User: The target is the flagellar basal-body rod protein FlgB from Parvularcula.

Target sequence: MLPNPSLLGLASAMARHAGHVHAVTADNVARADMRGAKAKEAARFGDALRGEPLQAKESRNPISLDSQLVRMAQNAGRHDAAITVWTKTLDLMRLAAGSPR

Starting minibinder: ESAEDMIAEVEEAAEEAESPDEAEMARKLADIMRRIMRVLAADADEADDDDDDEAEEAEARVLRILRSIVRPLKRLIRRSR

Computed backbone of the complex, before any changes:
């Protein structure tokens, strides 16, 4: 049995979550100069892991553009990790497919 | 068993593997595990008190998945000599 389908599921959840965080952060940046706009908060990684819809929640906090830009930079690391796990998992599957039958 | 313990076991298996392919598999798995746990830790650091149960559940689910991969790999490598 190939052990890697669960790892691909994890990598997929990581990528889906990173994309969600990026979309929420970009939405906040786009709304940052609107009066009365409140920051939306991204769903937690556990929701992505369970395969649940990822929904942003509106907070009571005003949007800090500087904070959202920092969060965007931090999310690039999450996205890179997801790609790395995905590609290394595929490499692992290739090695397992070449192992003894 | 903690994630750190599992990663250490996989790295030890990599050092003990007789086959270069098996050693590479073990090293790749350890690296994958580290990256997953780093993302999980970062998400947990952003959790507030209301999210503590969700963070624990997510970690437990990830650890179950990782365990299901580590065990067969260790058996593969432990074939003697």
């Amino acid at each position: 049995m190939l052990p890697n389908p669960s790892l691909l599921g994890l990598a997929s959840a990581m990528a889906r979550h990173a994309g969600h965080v990026h979309a929420v952060t970009a939405d906040n940046v786009a709304r940052a100069d609107m009066r009365g706009a409140k920051a939306k908060e991204a769903a937690r990684f556990g929701d992505a892991l369970r395969g649940e819809p990822l929904q942003a929640k509106e907070s009571r906090n005003p949007i800090s553009l500087d904070s959202q830009l920092v969060r965007m930079a931090q999310n690039a690391g999450r996205h890179d990790a997801a790609i790395t796990v995905w590609t290394k998992t595929l490499d692992l599957m290739r090695l397992a497919a070449g192992s003894p039958r | 068993e903690s994630a750190e313990d599992m990663i250490a076991e996989v790295e030890e298996a990599a050092e003990e593997a007789e086959s270069p392919d098996e050693a590479e598999m073990a090293r790749k798995l350890a690296d994958i595990m580290r990256r997953i746990m780093r993302v999980l830790a970062a998400d947990a650091d952003e959790a507030d008190d209301d999210d503590d149960d969700e963070a624990e559940e997510a970690e437990a689910r990830v650890l179950r998945i990782l365990r299901s991969i580590v065990r067969p790999l260790k058996r593969l490598i432990r074939r003697s000599r």

Advisor: Every structure and binding effect discussed here is predicted by computation, not measured in a laboratory.

User: What does p.Lys28Leu/p.Ile65Ala do to the starting binder?

Advisor: The pair is predicted to diminish binding sharply, so the starting design remains the parent. Binder Lys28, in helix 2, lies against target Asp91 and Leu95, near the like-charged Lys88, while Ile65 in helix 3 touches target Ser6. The candidate has no reliable bound structure, and neither mutation can be singled out.

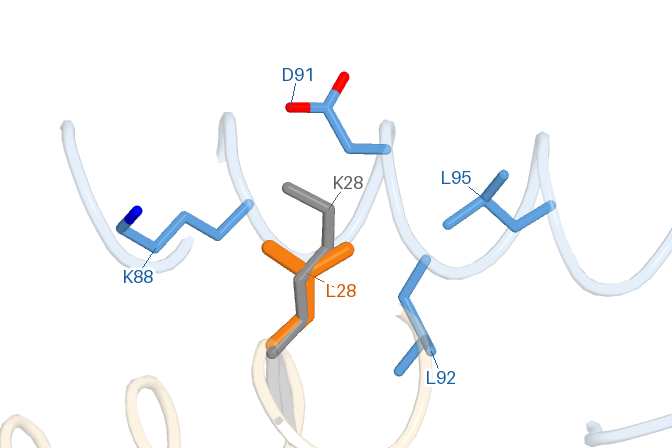
p.Lys28Leu near target Lys88, Asp91, Leu92 and Leu95, with the old side chain gray, the new one orange and target residues blue. Each close-up shows one of several predicted models, with close polar atoms joined by dashes; some don't hold up in repeat predictions, and the text doesn't count them.

User: And p.Glu24Arg?

Advisor: Predicted binding is essentially unchanged, and the parent stays. Either side chain rests on target Leu95, suggesting that charge matters little at this helix 2 position.

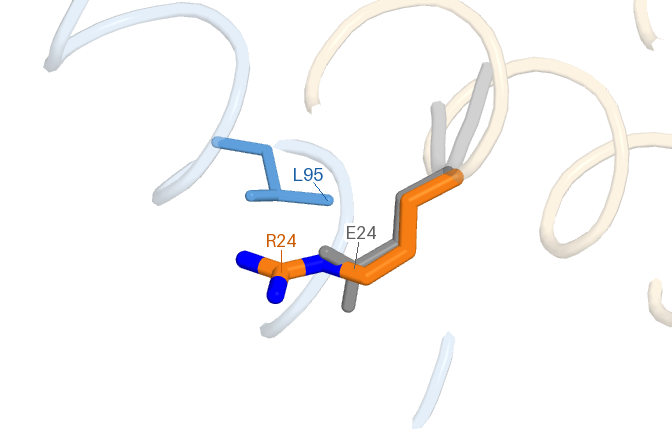
p.Glu24Arg beside target Leu95.

User: How does p.Asp43Glu fare?

Advisor: It is predicted to diminish binding and is dropped. Binder Asp43, in helix 2, forms a salt bridge with target Arg44 and hydrogen bonds involving the backbone at Arg44 and Phe45. Glutamate still touches Phe45 but trades those bonds for a salt bridge with target Arg78. The longer side chain probably fits that backbone poorly.

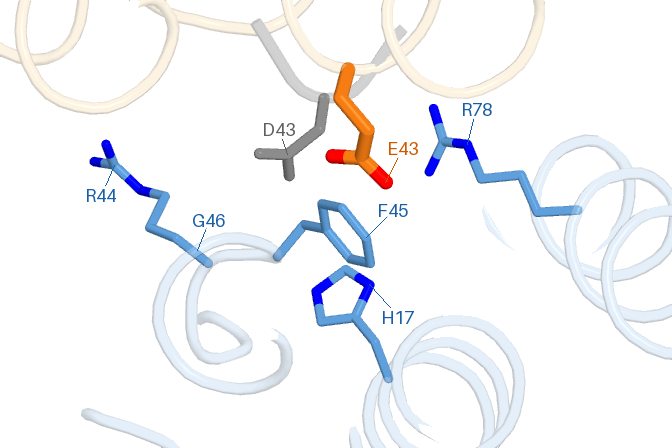
p.Asp43Glu with target Arg44, Phe45 and Arg78.

User: What about p.Ala42Leu?

Advisor: This mutation is predicted to boost binding, making the candidate the new parent. Alanine in helix 2 only grazes target Arg78, whereas leucine settles against both Gln74 and Arg78, probably covering the nonpolar stretches of their side chains.

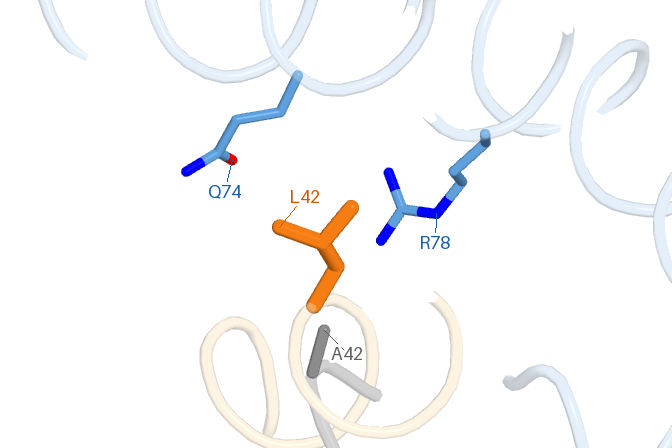
p.Ala42Leu beside target Gln74 and Arg78.

User: What comes of p.Lys28Asp/p.Ser68Arg?

Advisor: Together they are predicted to boost binding, and both join Leu42 in the parent. Binder Lys28 pairs with target Asp91 but sits near the positive Lys88; aspartate forms a salt bridge with Lys88 instead. In helix 3, Ser68 has no lasting contact and arginine just brushes target Ser6. Relieving repulsion may help, but neither mutation is tested alone.

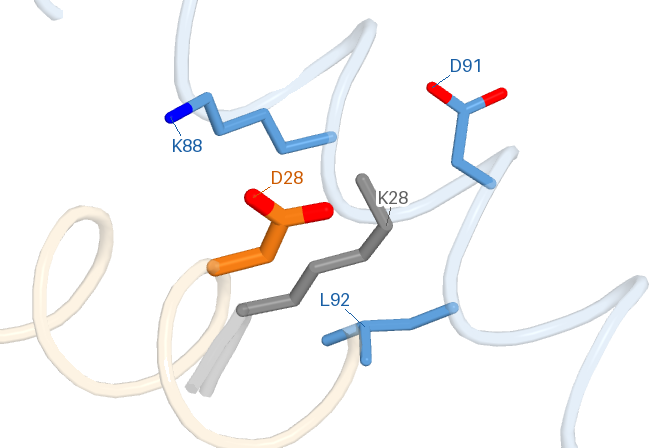
p.Lys28Asp with target Lys88, Asp91 and Leu92.

User: And p.Asp43Lys/p.Glu57Asp?

Advisor: The prediction is greatly diminished binding, with no dependable bound arrangement, so the parent stands. Binder Glu57 in helix 3 has no stable contact in the parent, while Asp43 bonds to target Arg44 and Phase45's backbone. A positive lysine beside Arg44 is the likelier culprit, though the pair leaves that unproven.

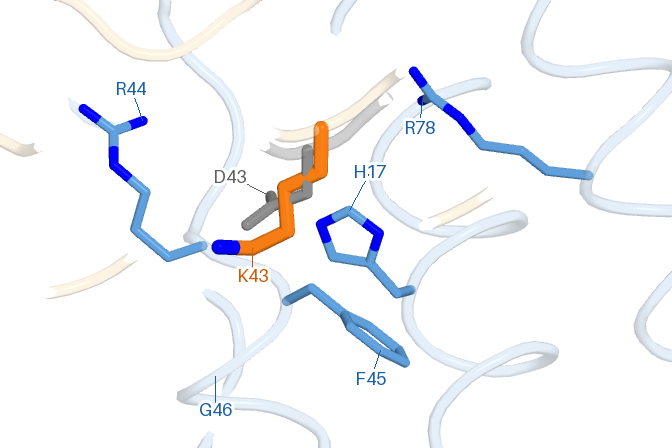
p.Asp43Lys with target Arg44, Phe45 and Arg78.

User: Does p.Asp45Glu change anything?

Advisor: Binding is predicted to stay about level, so it is not kept. Neither acid at this helix 2 position holds a contact with the target.

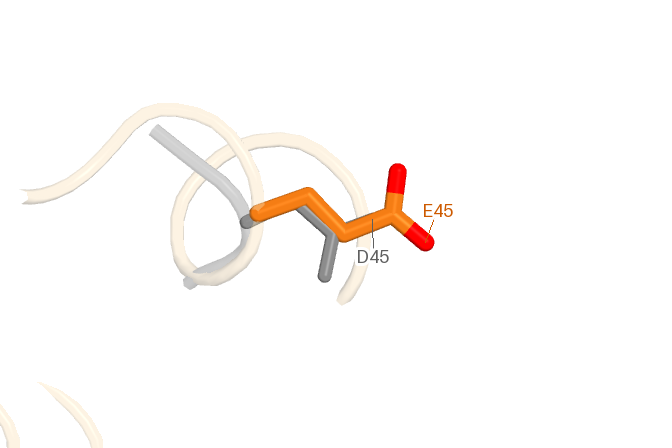
p.Asp45Glu, with no target residue close enough to draw.

User: How about p.Arg61Glu?

Advisor: It makes little predicted difference, and the parent is retained. Both residues lean from helix 3 onto target Leu49, a contact that presumably uses their carbon chains more than their charges.

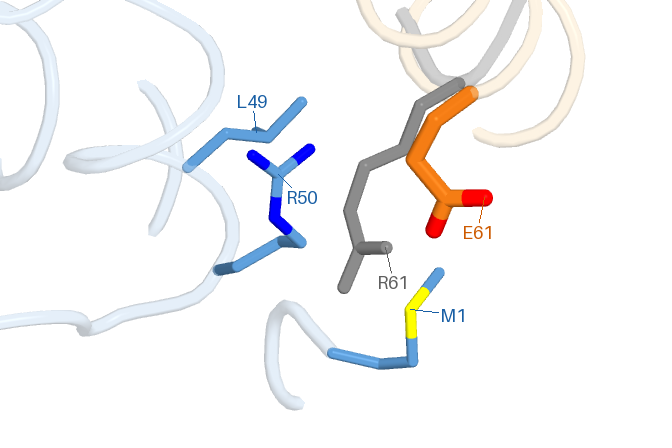
p.Arg61Glu near target Leu49 and Arg50.

User: What happens with p.Ile32Trp/p.Ala44Glu?

Advisor: This helix 2 pair is predicted to diminish binding severely and is discarded. Binder Ile32 nestles against target Leu7, Val85 and Lys88, and tryptophan also reaches Thr84 and Leu92. Binder position 44 skims target Arg44 either way. Meanwhile, binder Asp31 loses its salt bridge to target Lys88, and binder Met25 leaves target Ala96. The bulky ring may displace its neighbors, although its effect is not isolated.

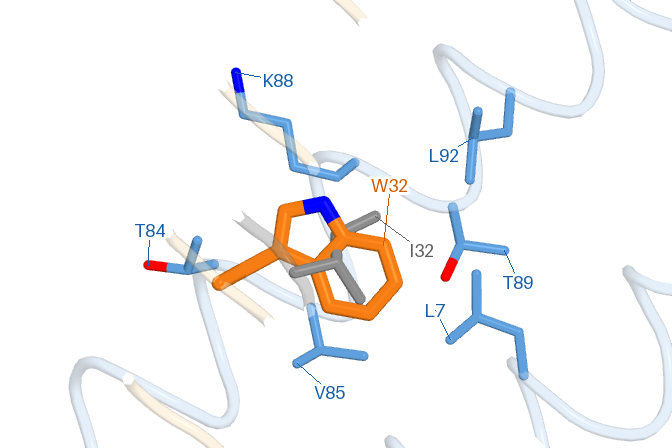
p.Ile32Trp among target Leu7, Thr84, Val85, Lys88 and Leu92.

User: And p.Glu46His/p.Ile65Ser?

Advisor: Diminished binding is predicted, so neither is adopted. Binder Glu46, in helix 2, forms a salt bridge with target Arg78, whereas histidine finds no steady partner. Binder Ile65 rests on target Ser6 and Leu10, which the small, polar serine hardly reaches. Either loss could be responsible.

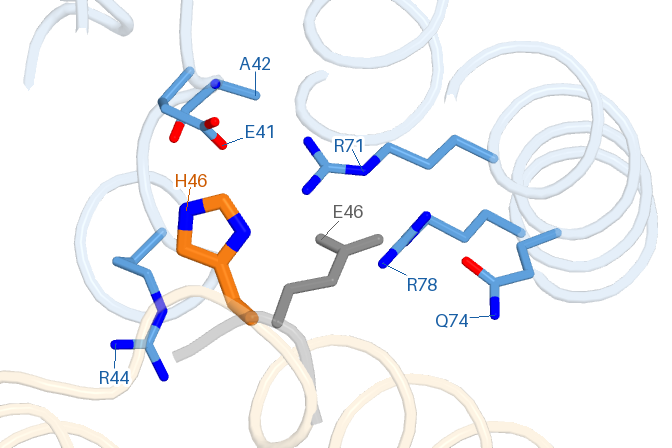
p.Glu46His near target Arg71, Gln74 and Arg78.

User: What does p.Met25Val/p.Ile69Met do?

Advisor: The pair is predicted to diminish binding, leaving the parent in place. Binder Met25, in helix 2, spans target Leu92, Leu95 and Ala96, but the shorter valine misses Ala96. In helix 3, methionine at 69 exchanges isoleucine's contact with target Leu7 for the polar Asn4. Both plausibly weaken hydrophobic packing.

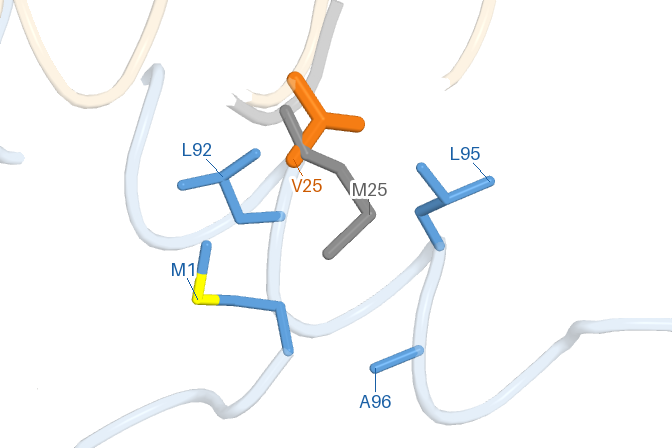
p.Met25Val with target Leu92, Leu95 and Ala96.

User: How does p.Asp28Gln compare?

Advisor: Predicted binding holds roughly steady, and Asp28 stays. Glutamine gives up the salt bridge to target Lys88 and only lightly touches Lys88, Asp91 and Leu92. That bridge therefore seems dispensable, and may not explain the earlier gain.

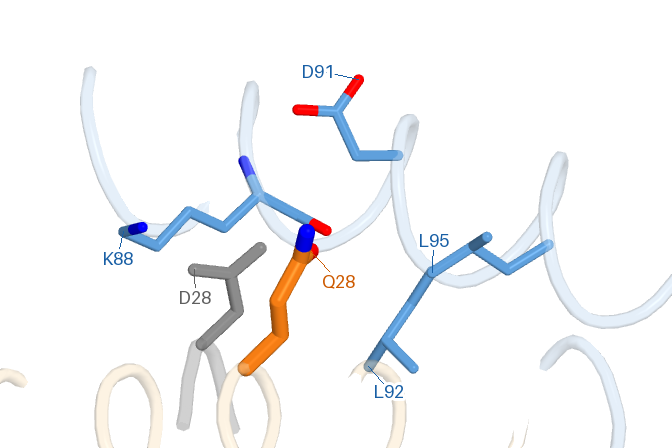
p.Asp28Gln near target Lys88, Asp91 and Leu92.

User: And p.Met25Phe?

Advisor: On its own, it is predicted to diminish binding greatly and is rejected. Phenylalanine keeps target Leu92 and Leu95 but, like valine, loses Ala96. Methionine's flexible chain may fit where a rigid ring cannot, though the contacts hardly explain so large a drop.

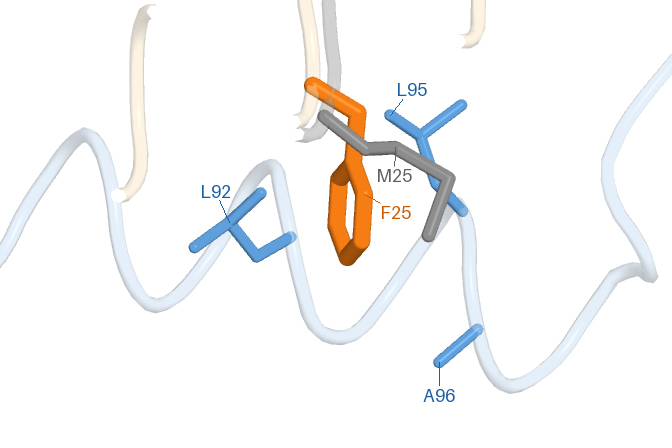
p.Met25Phe with target Leu92, Leu95 and Ala96.

User: What about p.Asp31Asn?

Advisor: The mutation is predicted to diminish binding, so the parent keeps Asp31. From helix 2, aspartate lies against target Lys88 and forms a salt bridge with it, while asparagine makes no lasting contact. Their similar sizes point to charge as the reason.

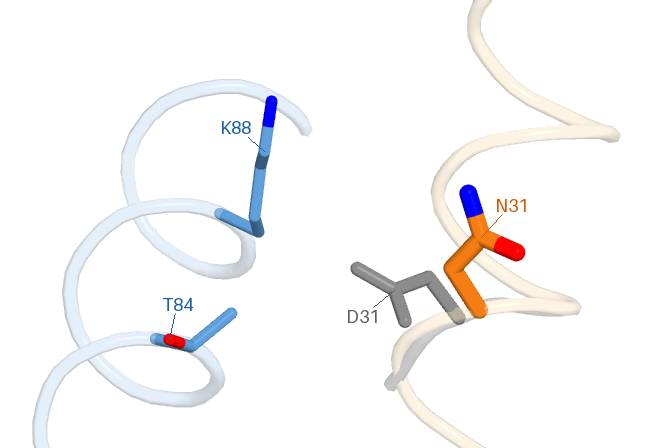
p.Asp31Asn near target Thr84 and Lys88.

User: How does p.Glu46Asp turn out?

Advisor: No appreciable change in binding is predicted, and Glu46 remains. Aspartate preserves the salt bridge to target Arg78 and adds one to Arg71, so either acid appears to serve.

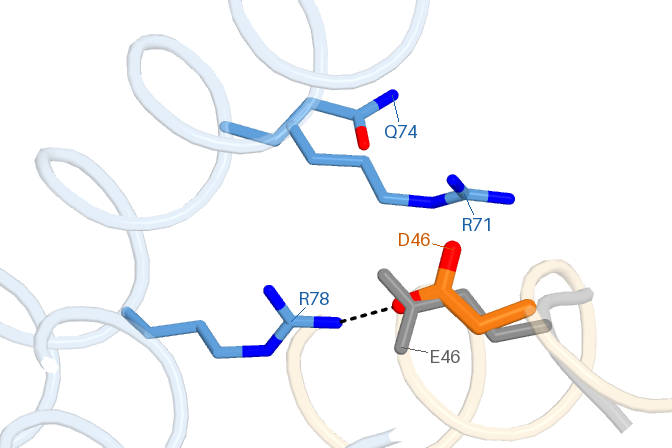
p.Glu46Asp with target Arg71, Gln74 and Arg78.

User: And p.Asp21Arg/p.Arg35Gln?

Advisor: The pair is predicted to boost binding and becomes part of the parent. At binder position 21, in helix 2, arginine keeps aspartate's contact with target Leu95 and adds a hydrogen bond to its backbone. Glutamine at 35 still lies on target Ala81 and Thr84 but gives up arginine's salt bridge to Asp80. Binder Ile32 also gains target Thr89. The new hydrogen bond may contribute, but the credit cannot be divided.

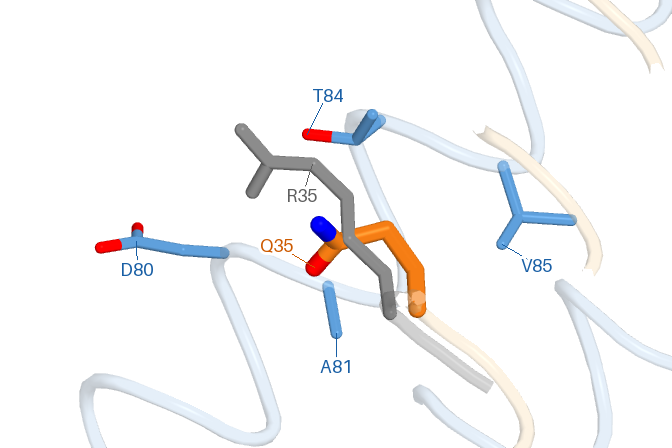
p.Arg35Gln with target Asp80, Ala81 and Thr84.

User: Which design is best overall, and what does this target want?

Advisor: That latest parent is best, carrying p.Asp21Arg/p.Lys28Asp/p.Arg35Gln/p.Ala42Leu/p.Ser68Arg. It is predicted to bind far better than the start, with a confidently modelled interface.

Final sequence: ESAEDMIAEVEEAAEEAESPREAEMARDLADIMRQIMRVLALDADEADDDDDDEAEEAEARVLRILRRIVRPLKRLIRRSR

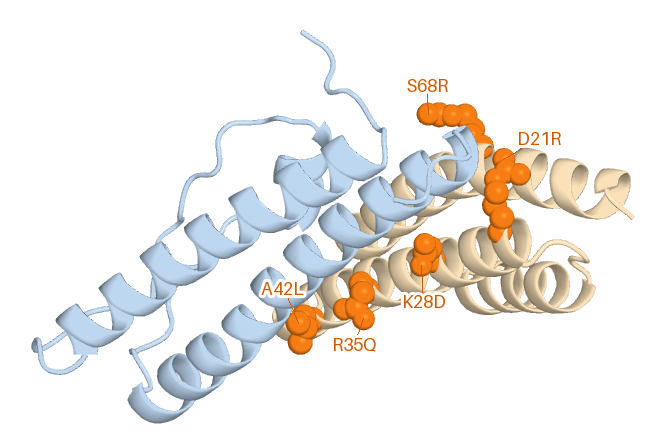
The final complex, with the target pale blue, the binder pale orange and side chains that differ from the start as orange spheres.

The predictions favor a binder whose helix 2 combines well-fitted nonpolar side chains with precisely placed acids. Methionine suits position 25, against target Leu92, Leu95 and Ala96, and leucine suits 42, against target Gln74 and Arg78. Asp31 supplies a negative charge for target Lys88, the short Asp43 engages target Arg44 and Phe45, and either acid at 46 meets target Arg78.

On evidence from paired mutations only, they also favor isoleucines at binder positions 32, 65 and 69, over target Leu7, Leu10 and Val85, and Arg21 together with Gln35. Position 28 accepts aspartate or glutamine, while 24, 45 and 61 tolerate the swaps tried.

They disfavor an aromatic ring at binder position 25, a neutral amide at 31 and a longer side chain at 43. Less certainly, they argue against extra bulk at 32, losing the acid at 46 and shrinking the side chain at 25 or 65.